# Mutations in a nanobody against a fungal EthD domain-containing protein

The target was an EthD domain-containing protein from leotiomyceta, possibly one domain of a longer chain.

Target sequence: MIRLGIYVKRHPSLTSEEFHERWSKVHGVLVKGWLAEKGIYRYTQYHTPPEMTSQTLGIHDGAGILDFDGHAEVTVPNIDVLKKLVEDNFFSEFAKPDEAALVDLSSVMRTIGYEEIHIDQGKVIEI

Starting nanobody: QVQLQESGGGLVQAGGSLRLSCAASGNTSETELMGWYRQAPGKEREFVAAINEKGRTGYADSVKGRFTISRDNAKNTVYLQMNSLKPEDTAVYYCASSGIPYWGQGTQVTVSS

The predicted pose of the binder on its target:
Amino acid sequence: MIRLGIYVKRHPSLTSEEFHERWSKVHGVLVKGWLAEKGIYRYTQYHTPPEMTSQTLGIHDGAGILDFDGHAEVTVPNIDVLKKLVEDNFFSEFAKPDEAALVDLSSVMRTIGYEEIHIDQGKVIEI
Amino acid sequence: QVQLQESGGGLVQAGGSLRLSCAASGNTSETELMGWYRQAPGKEREFVAAINEKGRTGYADSVKGRFTISRDNAKNTVYLQMNSLKPEDTAVYYCASSGIPYWGQGTQVTVSS
Repeated sequence: MIRLGIYVKRHPSLTSEEFHERWSKVHGVLVKGWLAEKGIYRYTQYHTPPEMTSQTLGIHDGAGILDFDGHAEVTVPNIDVLKKLVEDNFFSEFAKPDEAALVDLSSVMRTIGYEEIHIDQGKVIEI
Repeated sequence: QVQLQESGGGLVQAGGSLRLSCAASGNTSETELMGWYRQAPGKEREFVAAINEKGRTGYADSVKGRFTISRDNAKNTVYLQMNSLKPEDTAVYYCASSGIPYWGQGTQVTVSS
């Protein structure tokens, strides 16, 4: 399974609270049914508002905190799923324009890789 | 700021029709992408339909062929024509605009068997 990470800063017109609410309750709801229909195996939103960093300062002393408002991850069985997704009219007509109103597009950074699960729901996973 | 007002909900028998309206007022540059969403009791809000400024439309699979979204840009109003209604369509229907964190107040649709 291939995993794409998409890291973003919020659009400058939005507060942190507005971004997280809009992303969760509007953008996510707009896209998640379509993503599932197109063969996305997993879609997650990882929200990183500033108050989350303060909860762990005693562990990391604030060093090395990435300056993003969040990241989305999609997991797909192969690259062709991603290629077909971006070629679909729903992407160009709805998903991408909605993203442009939500995020600072110049801030977008990506990772692509794979996942190994060694502990799941508190249980050790072998291999 | 844009403000959204839904109307047109009501009680209808299964197989019937309703037409919802979403009037937008204020800064209309924030209404390029408009959509309808719904939330049934005890369930999460789900996507129903969207329309962009060019009139292109998209639908959830559960409503495709039964619901039609349209817009009148002169009135800054988006419509949802709902035909062949089923009890499963019972929900509060909300409209939303792209790029803003606001919902309309919602309109109740109740479909009786």

The site was largely helical. One part included target Glu18, Glu21, Arg22, Lys25 and Val26; the other presented Phe90 and Phe94 beside acidic Glu93. Numbering is sequential along each chain and follows no antibody scheme. All structures and binding effects described here were computed rather than measured.

Each design was built on and compared with the working design, the best up to that point. Mutated positions always belong to the binder.

## Ser97Arg, Gly99Asp, Ile100Leu and Pro101Ala

Ser97Arg, Gly99Asp, Ile100Leu and Pro101Ala, all in CDR3, together weakened predicted binding and were dropped. Arg97 gained a backbone hydrogen bond to target Arg22, and positions 100 and 101 kept their contacts. Asp99 lost glycine's light contacts with target Leu14, Arg22 and Asp98, but no single cause was isolated.

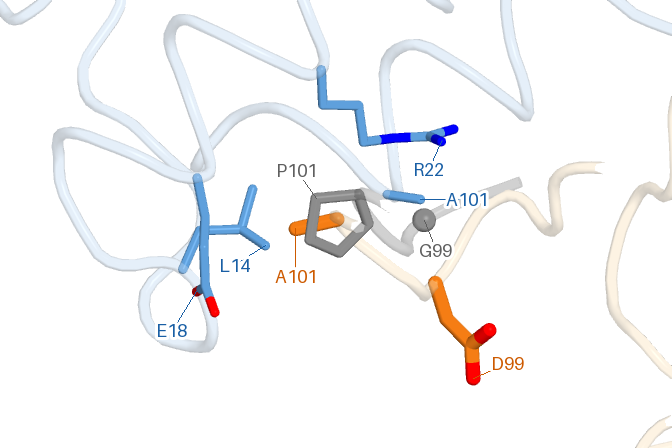
Pro101Ala and Gly99Asp near target Leu14, Glu18, Arg22 and Ala101, with old side chains gray, new ones orange and target residues blue. In every panel, a dashed line is a polar contact in that particular model; the description keeps to bonds found in a majority of the models.

## Pro101Val

Pro101Val was predicted to be helpful and entered the working design. Proline had rested against target Glu18, whereas valine also reached Glu21. Binder Tyr102 joined it against Glu21, and framework Trp103 gained a hydrogen bond to the backbone of target Lys25, although binder Phe47 left target Val29. Removing proline's backbone constraint may have let the end of CDR3 settle against the helix.

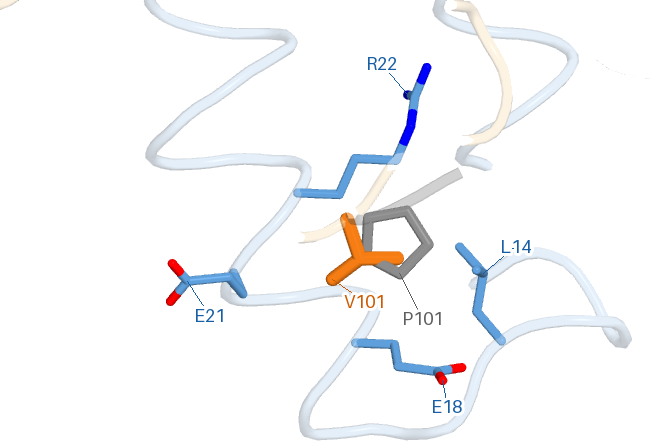
Pro101Val beside target Leu14, Glu18, Glu21 and Arg22.

## Ile100Tyr

Ile100Tyr caused a large predicted loss and was discarded. Isoleucine had made a backbone hydrogen bond to target Arg22, while tyrosine held no stable contact. The new Tyr102 and Trp103 interactions vanished too, as did binder Tyr37's packing against target Leu30. The bulky ring probably displaced the loop.

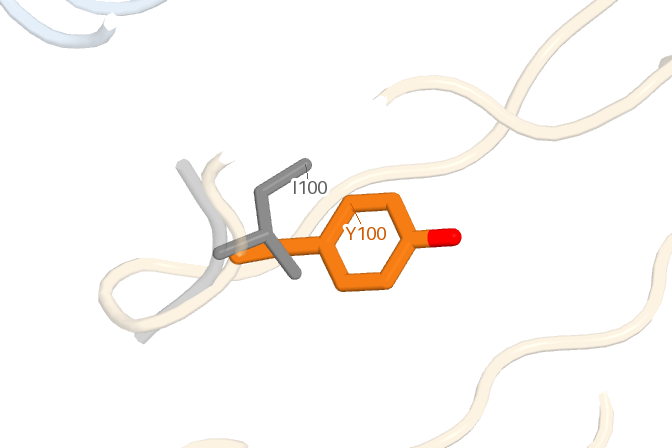
Ile100Tyr, with no target residue close enough to be drawn.

## Glu30Ser, Glu32Asp and Gly58Ala

With Glu30Ser, Glu32Asp and Gly58Ala, predicted binding was stronger, and all three were carried forward. The CDR1 positions 30 and 32 had no lasting target contact before or after. In CDR2, Gly58 had only grazed target Phe94, whereas alanine packed against Phe90 and Phe94. A methyl group suits this aromatic surface, though its contribution was not tested alone.

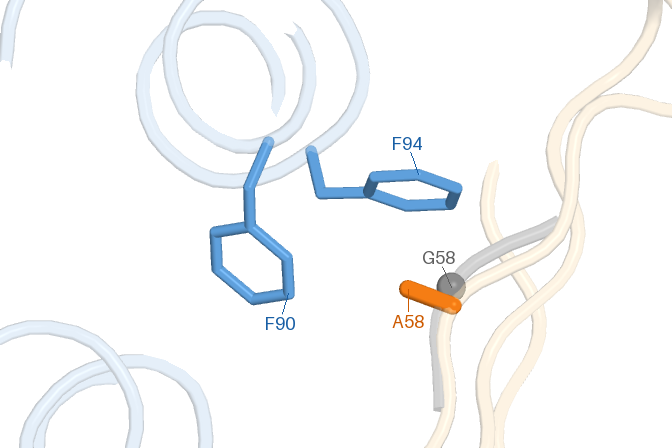
Gly58Ala beside target Phe90 and Phe94.

## Ser97Lys, Ser98Gly and Ile100Lys

Ser97Lys, Ser98Gly and Ile100Lys were predicted to be very harmful and were not kept. Lys100 formed a salt bridge with target Glu18 but gave up isoleucine's backbone hydrogen bond to Arg22 and packing against Val26. Position 98 also lost its bond to Arg22, although binder Gly99 gained one, and the Trp103 hydrogen bond disappeared. The new charge pair apparently could not offset the rearrangement.

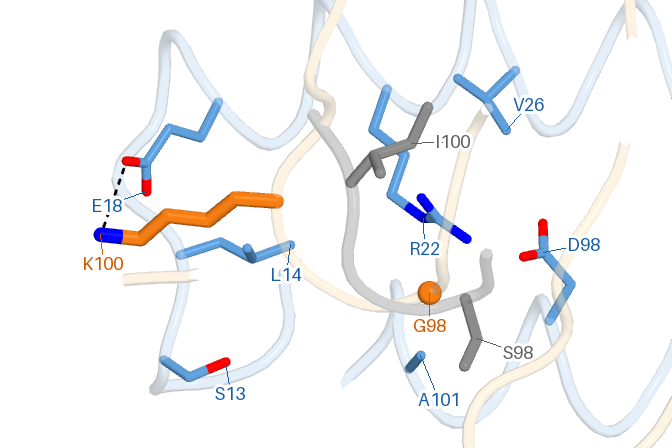
Ile100Lys and Ser98Gly near target Glu18, Arg22 and Val26.

## Leu33Met, Ser98Thr, Ile100Tyr and Val101Pro

Leu33Met, Ser98Thr, Ile100Tyr and Val101Pro gave a predicted loss, leaving the working design unchanged. In CDR1, Met33 preserved leucine's packing against target Phe94 and Asp98. Positions 98 and 100 lost their backbone hydrogen bonds to target Arg22, and Trp103 lost its bond to target Lys25. New bonds from binder Asn52 and Ser97 seemingly did not compensate.

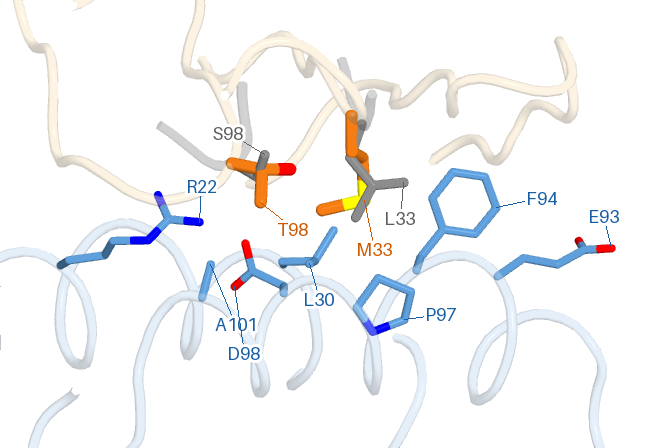
Leu33Met and Ser98Thr near target Arg22, Phe94, Pro97 and Asp98.

## Ser98Thr

Ser98Thr alone was predicted to be harmless, but offered no advantage and was not adopted. Threonine, another small hydroxyl-bearing residue, kept the backbone hydrogen bond to target Arg22. The preceding loss therefore probably involved the accompanying mutations.

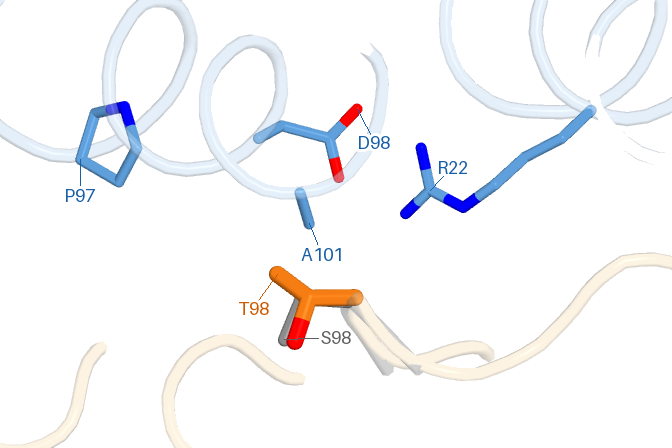
Ser98Thr near target Arg22, Pro97, Asp98 and Ala101.

## Leu33Ile, Ala58Tyr, Ile100Ala and Val101Pro

Predicted binding was weaker with Leu33Ile, Ala58Tyr, Ile100Ala and Val101Pro, which were set aside. Ile33 stayed on target Phe94 and traded Asp98 for Pro97. Tyr58 kept alanine's aromatic contacts and added a hydrogen bond to target Glu37. However, Ala100 lost the bond to target Arg22 and the packing against Val26, while Pro101 lost Glu21, suggesting that the cost lay in CDR3.

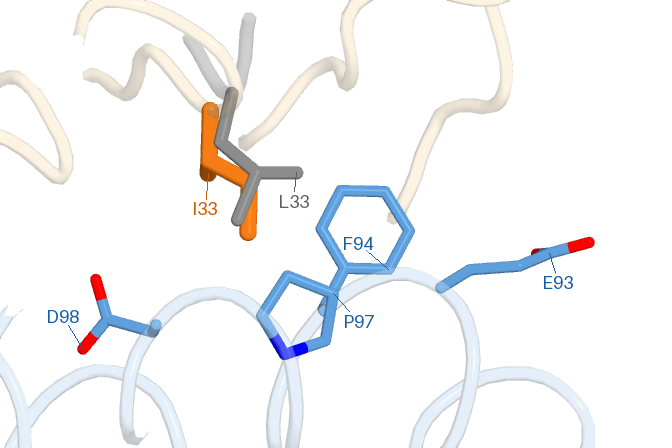
Leu33Ile beside target Glu93, Phe94, Pro97 and Asp98.

## Ala50Lys, Thr57Ser, Ser98Trp and Ile100Tyr

Ala50Lys, Thr57Ser, Ser98Trp and Ile100Tyr produced a large predicted loss and were rejected. The complex could not be modelled reliably, so the new contacts were unknown. Ala50 in CDR2 had lain against target Phe94, an unlikely home for a long charged chain, and two large rings may have crowded CDR3 near target Arg22.

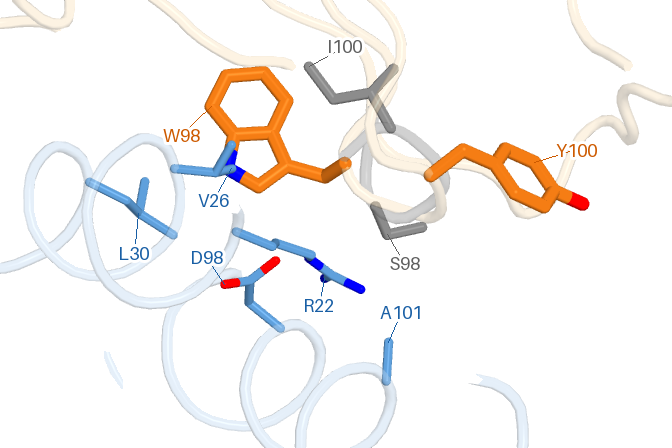
Ser98Trp and Ile100Tyr near target Arg22, Val26 and Asp98.

## Ala50Ser, Asn52Arg and Ser98Val

Ala50Ser, Asn52Arg and Ser98Val made predicted binding much weaker and were not retained. Again, no dependable binding arrangement emerged. The original residues had contacted target Phe94, Glu93 and Arg22. Added polarity at position 50 or a lost hydroxyl at 98 could have mattered, but neither was isolated.

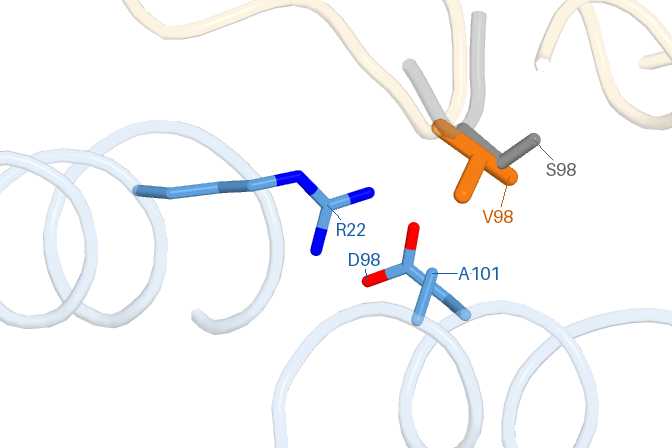
Ser98Val near target Arg22, Asp98 and Ala101.

## Arg56Ile, Ser97Asp, Ser98Thr and Gly99Ser

Arg56Ile, Ser97Asp, Ser98Thr and Gly99Ser yielded a predicted gain and joined the working design. In CDR2, Ile56 gave up arginine's salt bridge with target Glu93 but packed against both Glu93 and Phe94. Binder Lys54 took over the salt bridge, and Asn52 formed a hydrogen bond to Glu93. The loop thus appeared to cover more aromatic surface while still satisfying the acid.

Thr98 kept its backbone bond to target Arg22 and added packing against target Ala101. Asp97 and Ser99, like their predecessors, only brushed Arg22, and binder Leu33 lost target Asp98. The gain could not be assigned to one mutation.

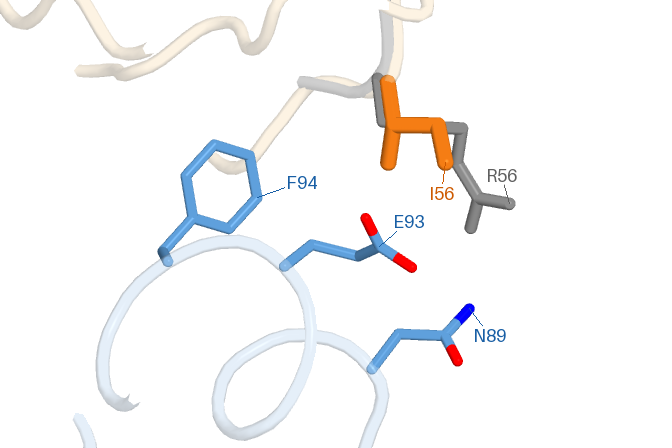
Arg56Ile beside target Asn89, Glu93 and Phe94.

## Ile51Phe, Asn52Asp and Thr98Val

Ile51Phe, Asn52Asp and Thr98Val were predicted to be strongly harmful and were dropped. None of the new residues held a stable target contact. Hydrogen bonds to target Glu93 and Arg22 were lost, and binder Ile56 left target Phe94. Asp52 may have been repelled by Glu93, while valine lacked threonine's hydroxyl, which might help shape CDR3.

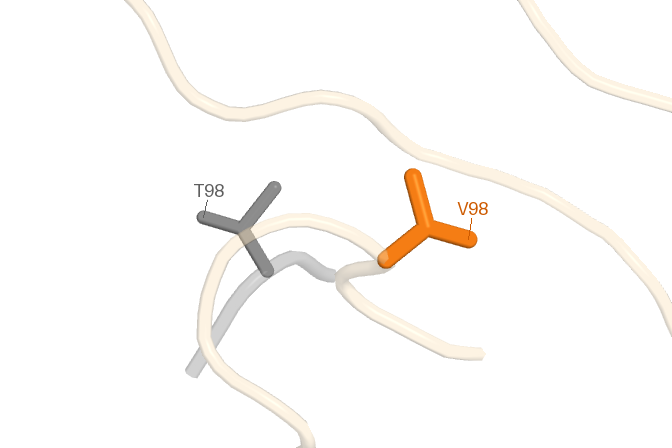
Thr98Val, with the old binder laid onto the new pose and no target residue close enough to be drawn.

## Ile100Leu

Ile100Leu left predicted binding essentially unchanged, and isoleucine was retained. Leucine kept the backbone hydrogen bond to target Arg22 but no longer packed against Val26. An aliphatic side chain of this size seemed sufficient to position the backbone.

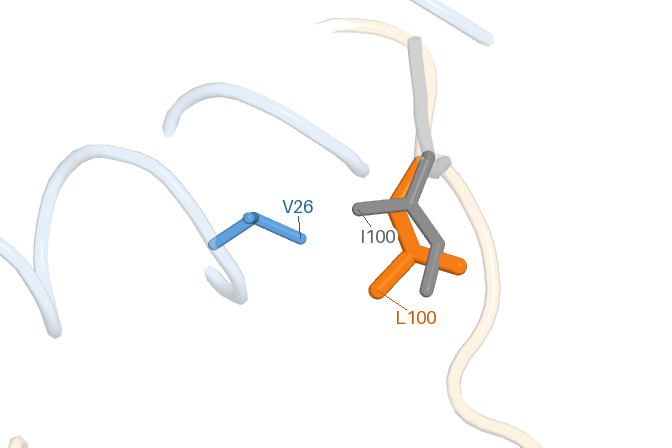
Ile100Leu beside target Val26.

## Leu33Met, Ile56Arg, Ile100Tyr and Val101Pro

A large predicted loss followed Leu33Met, Ile56Arg, Ile100Tyr and Val101Pro, and none was kept. Met33 added contact with target Asp98. Arg56 restored its salt bridge with target Glu93 but left Phe94, while binder Asn52 and Lys54 lost their bonds to Glu93. Tyr100 again had no lasting contact, and the Trp103 hydrogen bond was absent, so both parts of the interface appeared to suffer.

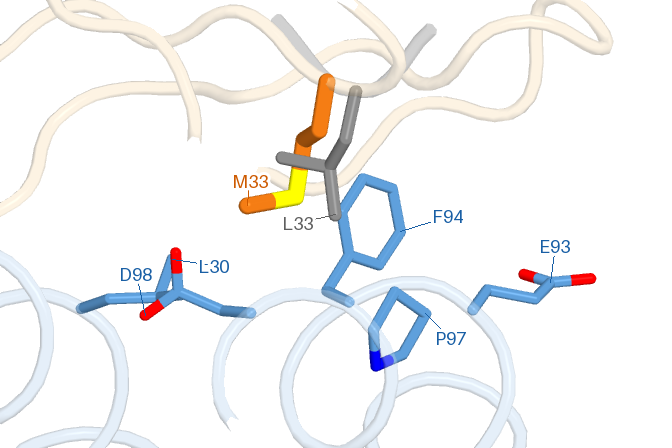
Leu33Met near target Leu30, Phe94, Pro97 and Asp98.

## Ala50Asn, Ile51Val, Ile56Met and Ala58Val

The CDR2 mutations Ala50Asn, Ile51Val, Ile56Met and Ala58Val greatly weakened predicted binding and were discarded. Positions 50, 51 and 58 kept their contacts, but Met56 lost target Phe94. Binder Phe47 lost target Phe90, and Trp103 its hydrogen bond. Larger residues at 50 and 58 may have shifted the nanobody, although the contacts only partly explained so large an effect.

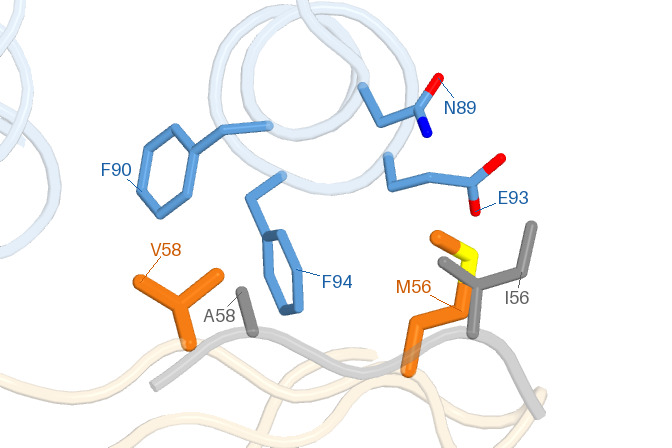
Ala58Val and Ile56Met near target Phe90, Glu93 and Phe94.

## Thr28Ile, Ile56Arg, Ile100Tyr and Val101Pro

Thr28Ile, Ile56Arg, Ile100Tyr and Val101Pro were predicted to be very harmful, and the working design stood. Position 28 in CDR1 remained without stable target contact. Arg56 again replaced binder Lys54 as the salt-bridge partner of target Glu93 and lost Phe94. Tyr100 let go of target Arg22 and Val26, and Pro101 of Glu21, which suggested the same CDR3 disruption as before.

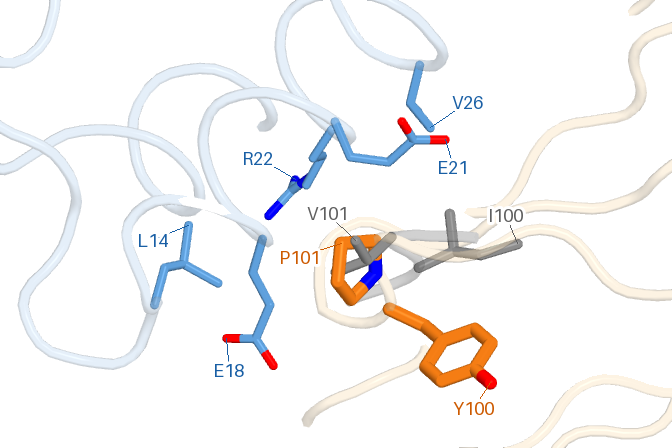
Val101Pro and Ile100Tyr near target Glu18, Glu21, Arg22 and Val26.

## Val101Pro

Val101Pro alone caused a large predicted loss and was rejected. Proline packed against target Leu14, Glu18 and Arg22 but left Glu21. Binder Ile100 lost target Val26, Tyr102 lost Glu21, and Trp103 lost its bond to Lys25. This reversal supported the inference that proline misplaced the neighboring residues.

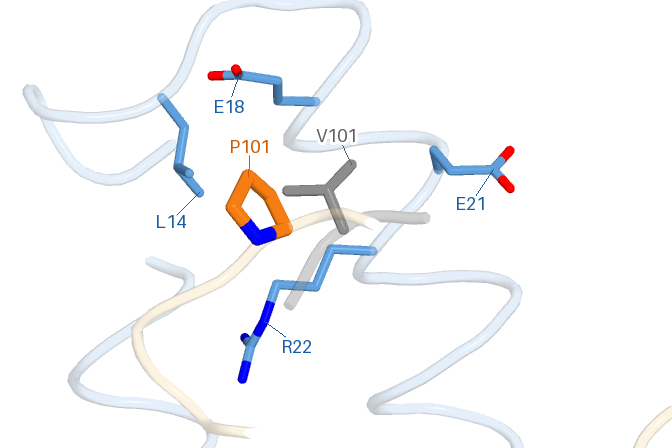
Val101Pro beside target Leu14, Glu18, Glu21 and Arg22.

## Val101Thr

Val101Thr gave weaker predicted binding, so valine stayed. Threonine packed against target Glu18 and Glu21 just as valine had, and the contacts did not explain the loss. Its hydroxyl may be less suited than a methyl group to lying against the glutamates' hydrocarbon stems.

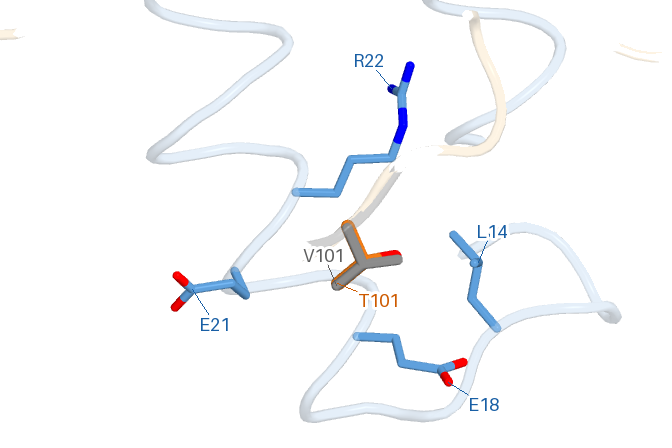
Val101Thr beside target Leu14, Glu18, Glu21 and Arg22.

## The final design and the target's preferences

The best design carried Glu30Ser, Glu32Asp, Arg56Ile, Gly58Ala, Ser97Asp, Ser98Thr, Gly99Ser and Pro101Val. Its interface was modelled with confidence, and its predicted binding was much stronger than that of the starting nanobody.

Final sequence: QVQLQESGGGLVQAGGSLRLSCAASGNTSSTDLMGWYRQAPGKEREFVAAINEKGITAYADSVKGRFTISRDNAKNTVYLQMNSLKPEDTAVYYCADTSIVYWGQGTQVTVSS

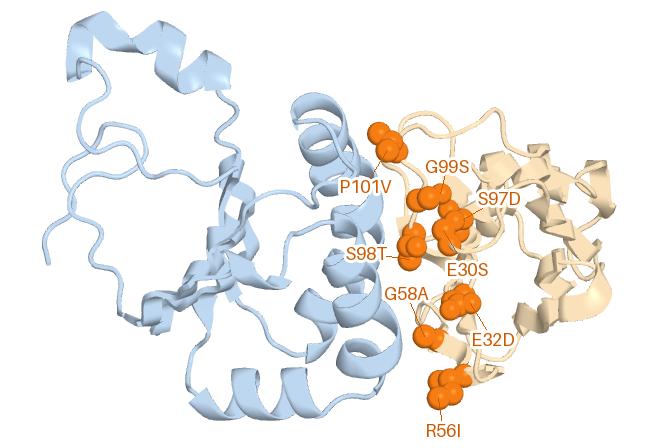
The final complex, with the target pale blue, the binder pale orange and side chains that differ from the start shown as orange spheres.

Around target Phe90 and Phe94, the predictions favored nonpolar binder residues: Leu33, Phe47 and Ile56, with small alanines at 50 and 58. Target Glu93 was served by a hydrogen-bond donor at binder position 52 and a positive charge at 54. These preferences came from combined mutations and retained contacts, so they remain tentative.

Along the helix bearing target Arg22, the predictions favored serine or threonine at binder position 98 and isoleucine or leucine at 100, each making a backbone hydrogen bond to that arginine. Valine was preferred at 101, with Tyr102 against target Glu21 and Trp103 against Lys25 and Val26. Framework Tyr37 and Arg45 covered target Val29, and binder Glu44 paired with target Lys32.

The clearest residues to avoid were tyrosine at 100 and proline at 101, followed by threonine at 101. Designs with polar residues at 50, aspartate or arginine at 52, or glycine, valine or tryptophan at 98 also had much weaker predicted binding, though always alongside other mutations.